# Nanobody substitutions at a loop valine of a bleomycin resistance protein

A single loop valine stood out in the modelled site on the target, a bleomycin resistance protein from Pseudomonadota: four residues of the starting 125-residue nanobody met it. All structures and binding effects described here were computed, and none was measured.

Target sequence: MEHAAPLHATIPVLASLDLDESAAFYSGRLGFTVASRTDDYLIATRDGCELHFWLCGERHIAENTSCYARGDVRALHAEFTQRGLVLPPPVERPWGMRELYVHDPHGNLLKFGEQILTP

Starting nanobody: QVQLVESGGGLVQAGGSLRLACIASGRISSIRYMAWFRQAPGKEREFVAAIWGSADSTYYGESVKGRFTISRDNAKNTVYLQMNRLKPEDTAVYFCAAGRGTLYKDVKPSYFDFWGQGTQVTVSS

Folding the sequences together gives this model.
Amino acid sequence: MEHAAPLHATIPVLASLDLDESAAFYSGRLGFTVASRTDDYLIATRDGCELHFWLCGERHIAENTSCYARGDVRALHAEFTQRGLVLPPPVERPWGMRELYVHDPHGNLLKFGEQILTP
Amino acid sequence: QVQLVESGGGLVQAGGSLRLACIASGRISSIRYMAWFRQAPGKEREFVAAIWGSADSTYYGESVKGRFTISRDNAKNTVYLQMNRLKPEDTAVYFCAAGRGTLYKDVKPSYFDFWGQGTQVTVSS
Repeated sequence: MEHAAPLHATIPVLASLDLDESAAFYSGRLGFTVASRTDDYLIATRDGCELHFWLCGERHIAENTSCYARGDVRALHAEFTQRGLVLPPPVERPWGMRELYVHDPHGNLLKFGEQILTP
Repeated sequence: QVQLVESGGGLVQAGGSLRLACIASGRISSIRYMAWFRQAPGKEREFVAAIWGSADSTYYGESVKGRFTISRDNAKNTVYLQMNRLKPEDTAVYFCAAGRGTLYKDVKPSYFDFWGQGTQVTVSS
């Protein structure tokens, strides 16, 4: 059954303790482009994906915020490492996903996943 | 909210070995990785080694790679530094540190949120 008012996208909203620091991390280390930066909000984009950041005064909120993105996990690990991060290798999960975990400077957790395909 | 206590320092002859320990207590659930730094007289703090809390991944400074081993006992919330083939140049105060955020290849003390008071290691010739 088709909805009368379909959703078109969902966008993760992460917490930032310092929007300039977040902008530098996501652009320089994760290859995002800063699309918008105001006094209290940041928008970053990459490959048609979009992340939002609100200015937050409480680190524990960022430390309990996460999002999940699909992509080529091995290639992303190699790229982020080349951009200067030290990251554990991707982990293969029992539910059939290969996953890479990245914490940003404020503790937000980015999970990257790809389906493990067998021939 | 996190306390780090180092132990195991002392005097050793060149070529010898020492094992340092760092016990973490308090609100340790936010700790992503722990590390050792060292500071010789008149020098800046130097990164030695790091280990992730939830993975079997380690990262070493170039001057100690192949001689030092960092390890973890999660049941005791303890990180160890096994130092082998010690040289007089390894003489320093060794500090345990813990981080909540991102680890970069150019490891800086400013990336670490919590620090121990240090333990002296002296390597005589």

Numbering is sequential along each chain and follows no antibody scheme. That valine, target Val86, was contacted by binder Trp52 and Tyr59 from CDR2 and by Leu103 and Lys105 from CDR3. Other binder residues reached target Pro88, His103, Arg59 and a patch formed by Phe25, Arg29 and Leu85. A script chose the substitutions, all in the binder, and each variant was built on and compared with the baseline, the best design up to that point.

## Tyr59Phe

Binder Tyr59, in CDR2, lay against target Val86. As a result of Tyr59Phe, predicted affinity was lost. The phenylalanine still met Val86, but binder Ala55 no longer touched target Pro88. The hydroxyl had no identified partner on the target, so it may have helped position CDR2.

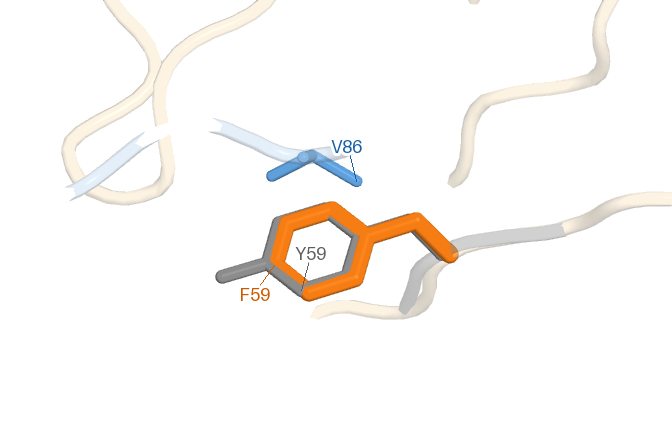
Tyr59Phe beside target Val86, with the old side chain gray, the new one orange and target residues blue. Only one of the repeated predictions is pictured each time, with dashes for its possible hydrogen bonds; some don't hold up in repeat predictions, and the text doesn't count them.

## Tyr59Thr + Tyr104His

Binder Tyr59 touched target Val86, and Tyr104 in CDR3 rested on target Phe25, Arg29 and Leu85. Once both were replaced, the binder was predicted to grip far more loosely than the baseline. No reliable pose emerged. Both new side chains offer less nonpolar surface, but their effects could not be separated.

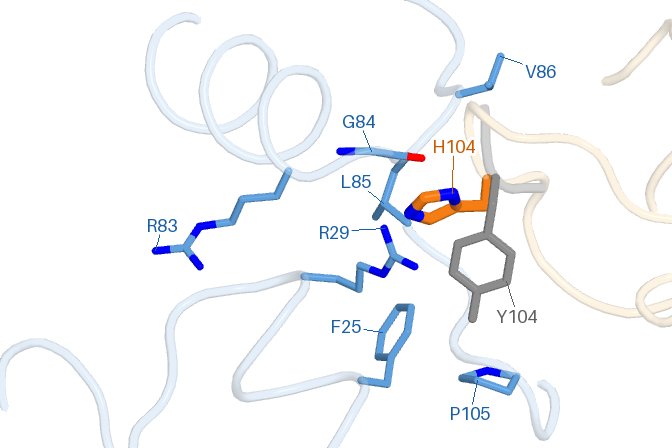
Tyr104His, laid onto the baseline pose, near target Phe25, Arg29, Leu85 and Val86.

## Arg100Gln

Binder Arg100, in CDR3, lay along target Arg59 despite their shared positive charge. With Arg100Gln, the predicted interface was far poorer than the baseline's. The glutamine only grazed target Glu63. Binder Thr102 gained a hydrogen bond to the backbone of target Asp104, while Ala55 left target Pro88. Arginines can stack their flat guanidinium groups, and such packing may have outweighed the repulsion.

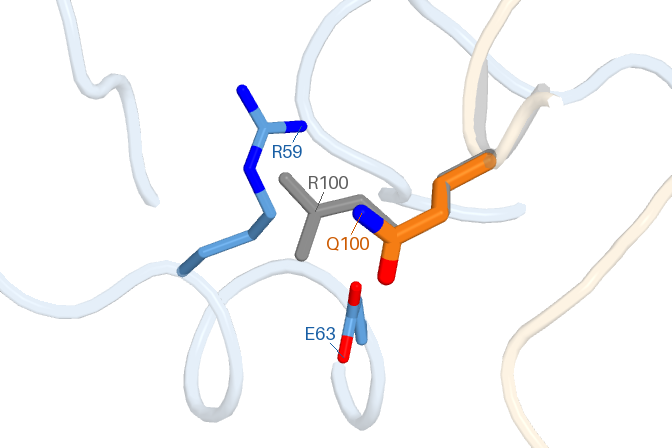
Arg100Gln near target Arg59 and Glu63.

## Tyr59Leu

Tyr59Leu replaced the CDR2 ring that touched target Val86 with a branched aliphatic group. Predicted engagement of the target waned sharply, and the binder could not be placed with confidence. Leucine ordinarily suits a valine neighbor, so the position seemed to need a ring's reach or shape as well as hydrophobicity.

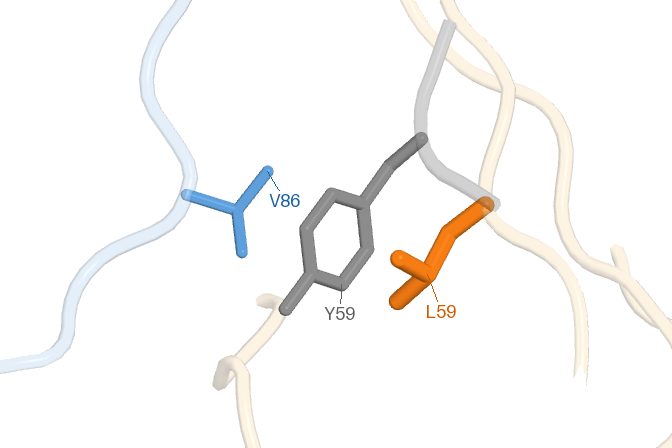
Tyr59Leu beside target Val86.

## Trp52Phe + Leu103Phe

Binder Trp52 covered target Val86 and Pro88, while Leu103 touched Val86 and formed a backbone-to-backbone hydrogen bond with it. Predicted binding after the two substitutions was much worse than the baseline's. Both phenylalanines kept those contacts, but binder Ala55 and Ser57 left Pro88, and Tyr59 left Val86. A bulkier residue at 103 may have displaced CDR2, although this variant isolated neither change.

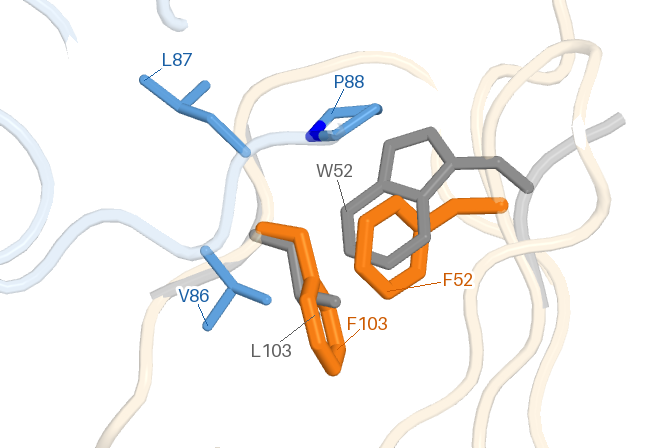
Trp52Phe + Leu103Phe beside target Val86, Leu87 and Pro88.

## Tyr59Trp

Tyr59Trp enlarged the ring that rested on target Val86. As a result, computed affinity fell. The tryptophan kept that contact and added none. Like phenylalanine, it was better tolerated than leucine, which suggested a preference for an aromatic residue, though the contacts did not show why tyrosine did best.

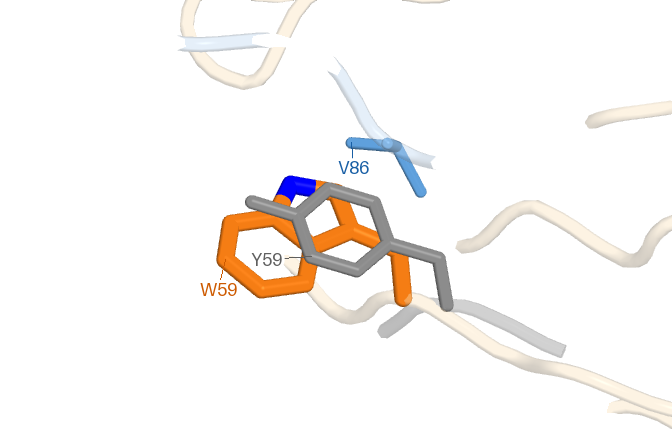
Tyr59Trp beside target Val86.

## Tyr104Met

Binder Tyr104 spanned target Phe25, Arg29 and Leu85. Once Tyr104Met was made, the predicted grip was far looser than the baseline's. The variant had no dependable pose. Methionine is nonpolar but flexible, and it probably could not replace a flat ring against this mix of aromatic, charged and aliphatic side chains.

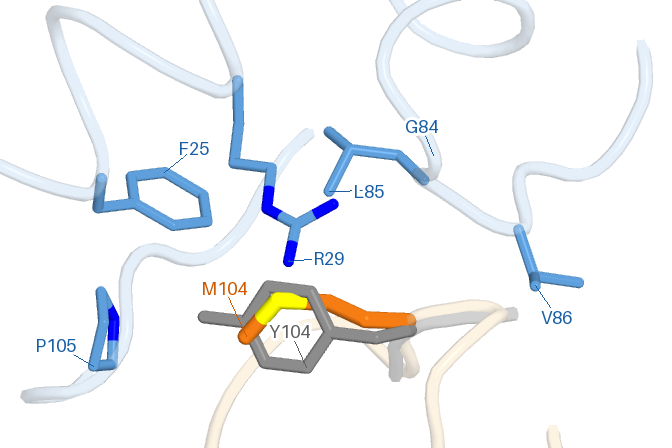
Tyr104Met near target Phe25, Arg29, Leu85 and Val86.

## Trp52Ile

Binder Trp52, in CDR2, lay over target Val86 and Pro88. The interface with Trp52Ile was predicted to be weaker than the baseline's. Isoleucine reached both residues, but binder Ala55 lost target Pro88, and Thr102 exchanged target Phe25 for Leu85. Proline packs well against aromatic faces, which may explain why an aliphatic side chain served less well.

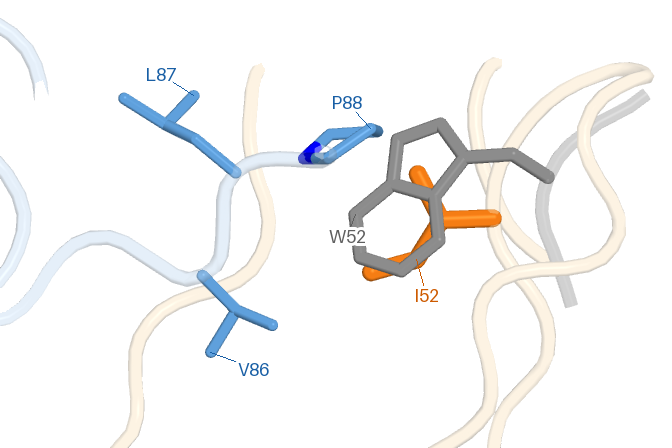
Trp52Ile beside target Val86, Leu87 and Pro88.

## Tyr111Asp

Binder Tyr111, in CDR3, had no persistent contact with the target. Predicted engagement by the Tyr111Asp variant intensified, and it became the baseline. The aspartate made no lasting contact either, so the contacts did not explain the gain. An indirect effect on loop shape or overall charge was possible.

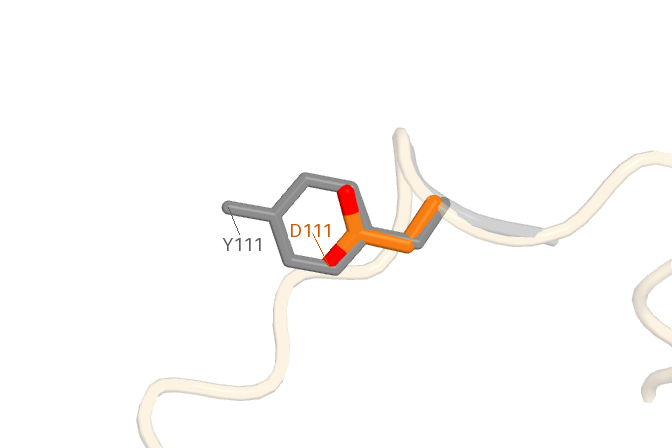
Tyr111Asp, with no target residue close enough to be drawn.

## Tyr104Glu + Lys105Ser

Binder Tyr104 sat on target Phe25, Arg29 and Leu85. Its neighbor Lys105 touched target Thr81, Gly84 and Val86 and hydrogen-bonded to the backbones of Thr81 and Gly84. After both substitutions, modelled binding was far worse than the baseline's. The glutamate formed a salt bridge with Arg29, and the serine kept only the backbone-to-backbone bond to Gly84. One ion pair apparently could not repay the packing lost across the two positions.

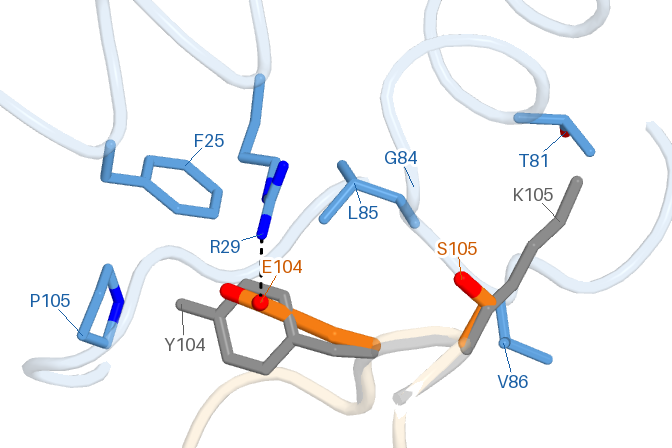
Tyr104Glu + Lys105Ser near target Phe25, Arg29, Thr81, Gly84, Leu85 and Val86.

## Arg100Lys

Binder Arg100 rested against target Arg59, and Arg100Lys preserved its charge. As a result of the substitution, much predicted affinity was lost. The lysine formed a salt bridge with target Glu63 but stayed near the positive charge of Arg59 without packing on it. Together with the glutamine result, this pointed to arginine's shape as more important than charge alone.

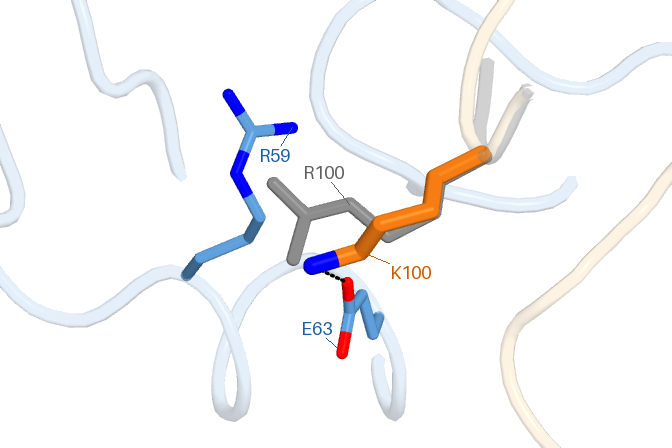
Arg100Lys near target Arg59 and Glu63.

## Tyr59Asp

Tyr59Asp put a short acidic side chain in place of the ring touching target Val86. Once it was made, the binder was expected to hold the target far more loosely than the baseline did. Its placement was uncertain. A carboxylate is a poor partner for valine, and the result fitted the apparent need for a ring here.

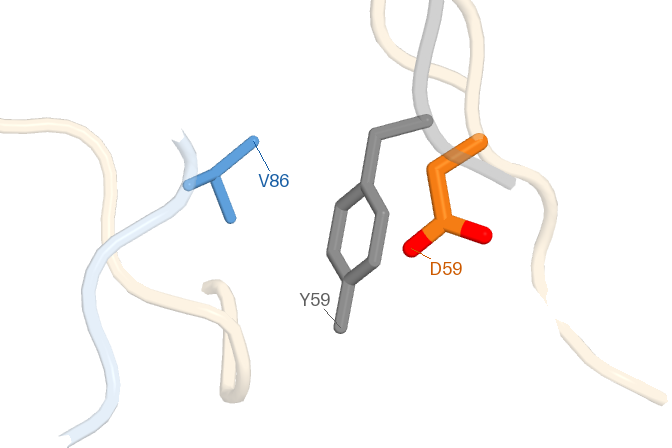
Tyr59Asp beside target Val86.

## Tyr59Phe + Leu103Ile

Binder Tyr59 and Leu103 both touched target Val86, and Leu103 also bonded to its backbone. The predicted interface for the pair of substitutions was far worse than the baseline's. No trustworthy pose was found. Tyr59Phe alone had cost less, on the earlier baseline, so isoleucine probably added to the loss, perhaps by branching too close to the bonded backbone.

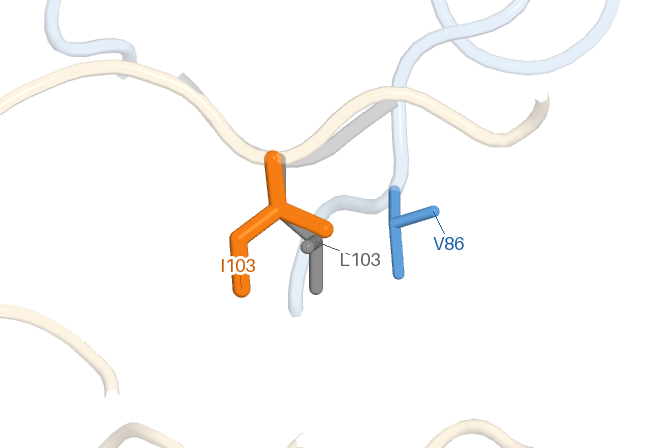
Leu103Ile beside target Val86.

## Arg32Ser

Binder Arg32, in CDR1, lay against target His103 and hydrogen-bonded to it. Modelled engagement by the Arg32Ser variant waned steeply. The serine hardly reached His103. It was probably too short to supply either the packing or the hydrogen bond.

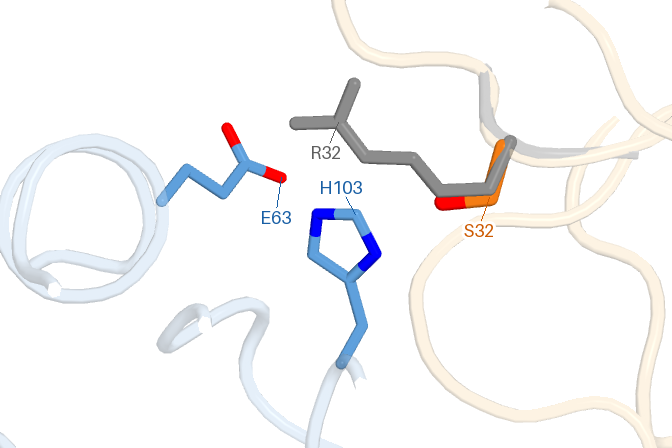
Arg32Ser near target His103 and Glu63.

## Arg100Asn + Thr102Val

In CDR3, binder Arg100 met target Arg59, while Thr102 touched target Phe25 and hydrogen-bonded to the backbone of target His103. Predicted binding after the two substitutions was worse than the baseline's. The asparagine had no stable contact, the valine packed against target Phe25, Asp104 and Pro105, and binder Tyr104 left Phe25. The loss was milder than for either single substitution of Arg100, so valine may have compensated in part, but asparagine was not tested alone.

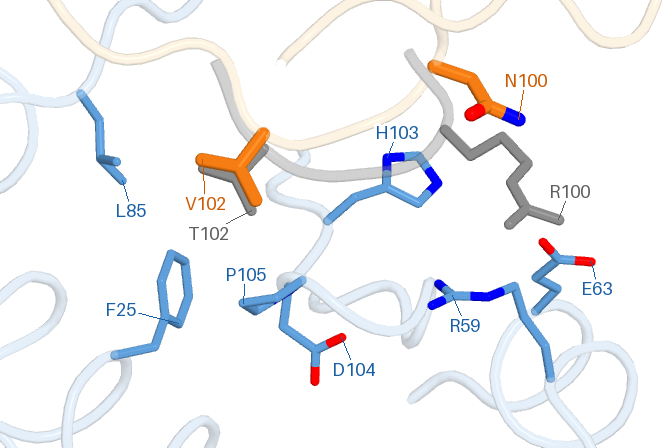
Arg100Asn + Thr102Val near target Phe25, Arg59, Glu63, His103, Asp104 and Pro105.

## Trp52Phe + Thr102Val

Binder Trp52 covered target Val86 and Pro88, and Thr102 met target Phe25 and the His103 backbone. As a result of the two substitutions, predicted affinity was gained, and this variant became the baseline. Phenylalanine kept both of tryptophan's contacts. Valine gave up the hydrogen bond and packed against target Phe25, Asp104 and Pro105.

Replacing a hydroxyl with a methyl group plausibly suited that largely nonpolar patch, though neither substitution could be credited alone. The result also made Leu103Phe the likelier cause of the earlier loss with Trp52Phe + Leu103Phe.

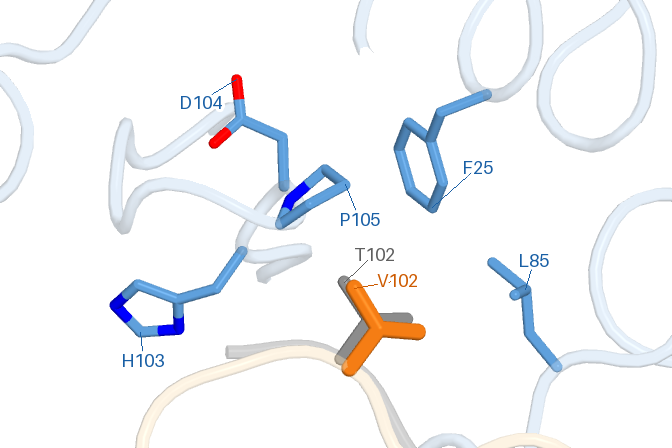
Thr102Val near target Phe25, Leu85, His103, Asp104 and Pro105.

## Tyr33Phe + Ala55Ser

Binder Tyr33, in CDR1, had no regular contact with the target, and Ala55, in CDR2, touched target Pro88. Once both were replaced, the binder was predicted to grip more tightly than the baseline, and both substitutions were carried forward. Phe33 also lacked a lasting contact, and Ser55 only brushed Pro88, but binder Arg100 gained a backbone hydrogen bond to target Arg59. A small shift of the loops may have allowed that bond, and the contacts did not reveal which substitution was responsible.

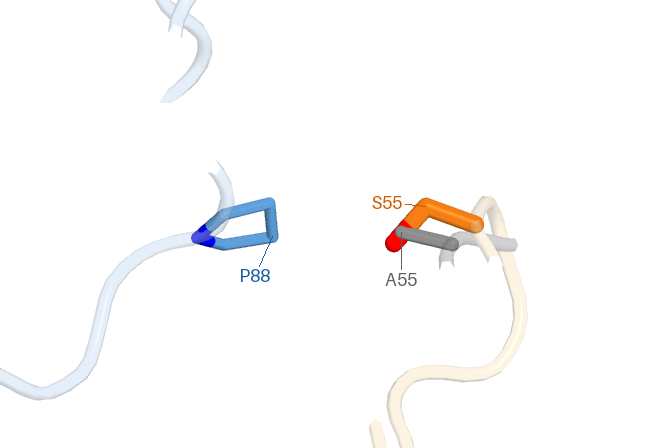
Ala55Ser beside target Pro88.

## Ser30Tyr + Leu103Asp

Binder Ser30, in CDR1, skimmed target Glu63, while Leu103 held target Val86 through packing and a backbone hydrogen bond. With both substitutions, the predicted interface was far poorer than the baseline's. The complex could not be modelled confidently. A charge against Val86 was a plausible cause, but a contribution from the bulky Tyr30 could not be excluded.

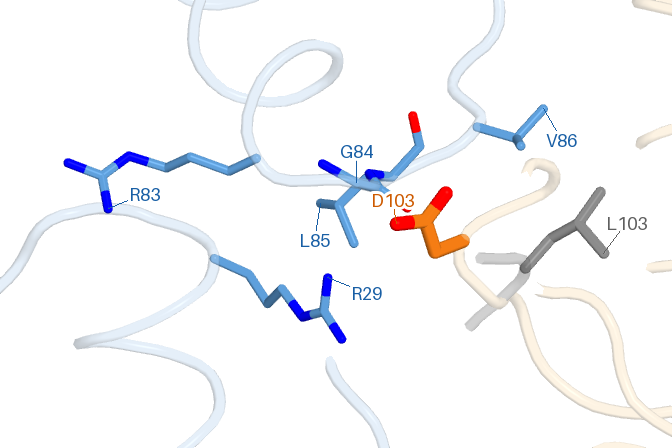
Leu103Asp, laid onto the baseline pose, near target Gly84, Leu85 and Val86.

## The final design

The best design carried Tyr33Phe + Trp52Phe + Ala55Ser + Thr102Val + Tyr111Asp. It was predicted to bind far better than the starting nanobody, and its interface was modelled with confidence.

Final nanobody: QVQLVESGGGLVQAGGSLRLACIASGRISSIRFMAWFRQAPGKEREFVAAIFGSSDSTYYGESVKGRFTISRDNAKNTVYLQMNRLKPEDTAVYFCAAGRGVLYKDVKPSDFDFWGQGTQVTVSS

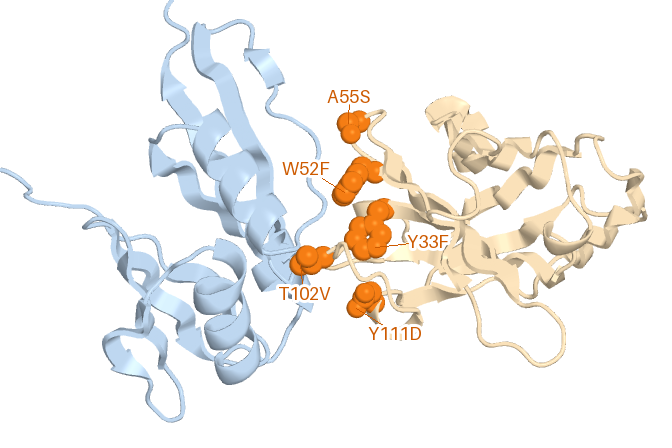
The final complex, with the target pale blue, the binder pale orange and side chains that differ from the start as orange spheres.

## What the predictions favored at this site

The predictions favored close nonpolar packing around target Val86 and Pro88. This came from an aromatic residue at binder position 52, tyrosine at 59 and leucine at 103, with Ser57 also touching Pro88. Backbone hydrogen bonds from binder Leu103 and Lys105 tied CDR3 to the same target loop, and the long lysine also reached target Thr81. Beside them, the best design placed a small hydrophobic valine at 102 against target Phe25 and Pro105, and tyrosine at 104 against target Arg29 and Leu85. Arginine was favored at binder position 32, facing target His103, and at 100, facing target Arg59 in spite of the like charge.

The predictions argued against non-aromatic residues at binder positions 52, 59 and 104, and against shortening either arginine. Every replacement of binder Leu103 also fared badly, although each came with a second substitution. Trading packing for a salt bridge was best avoided: the variants that paired with target Arg29 or Glu63 in this way both lost much of their predicted affinity.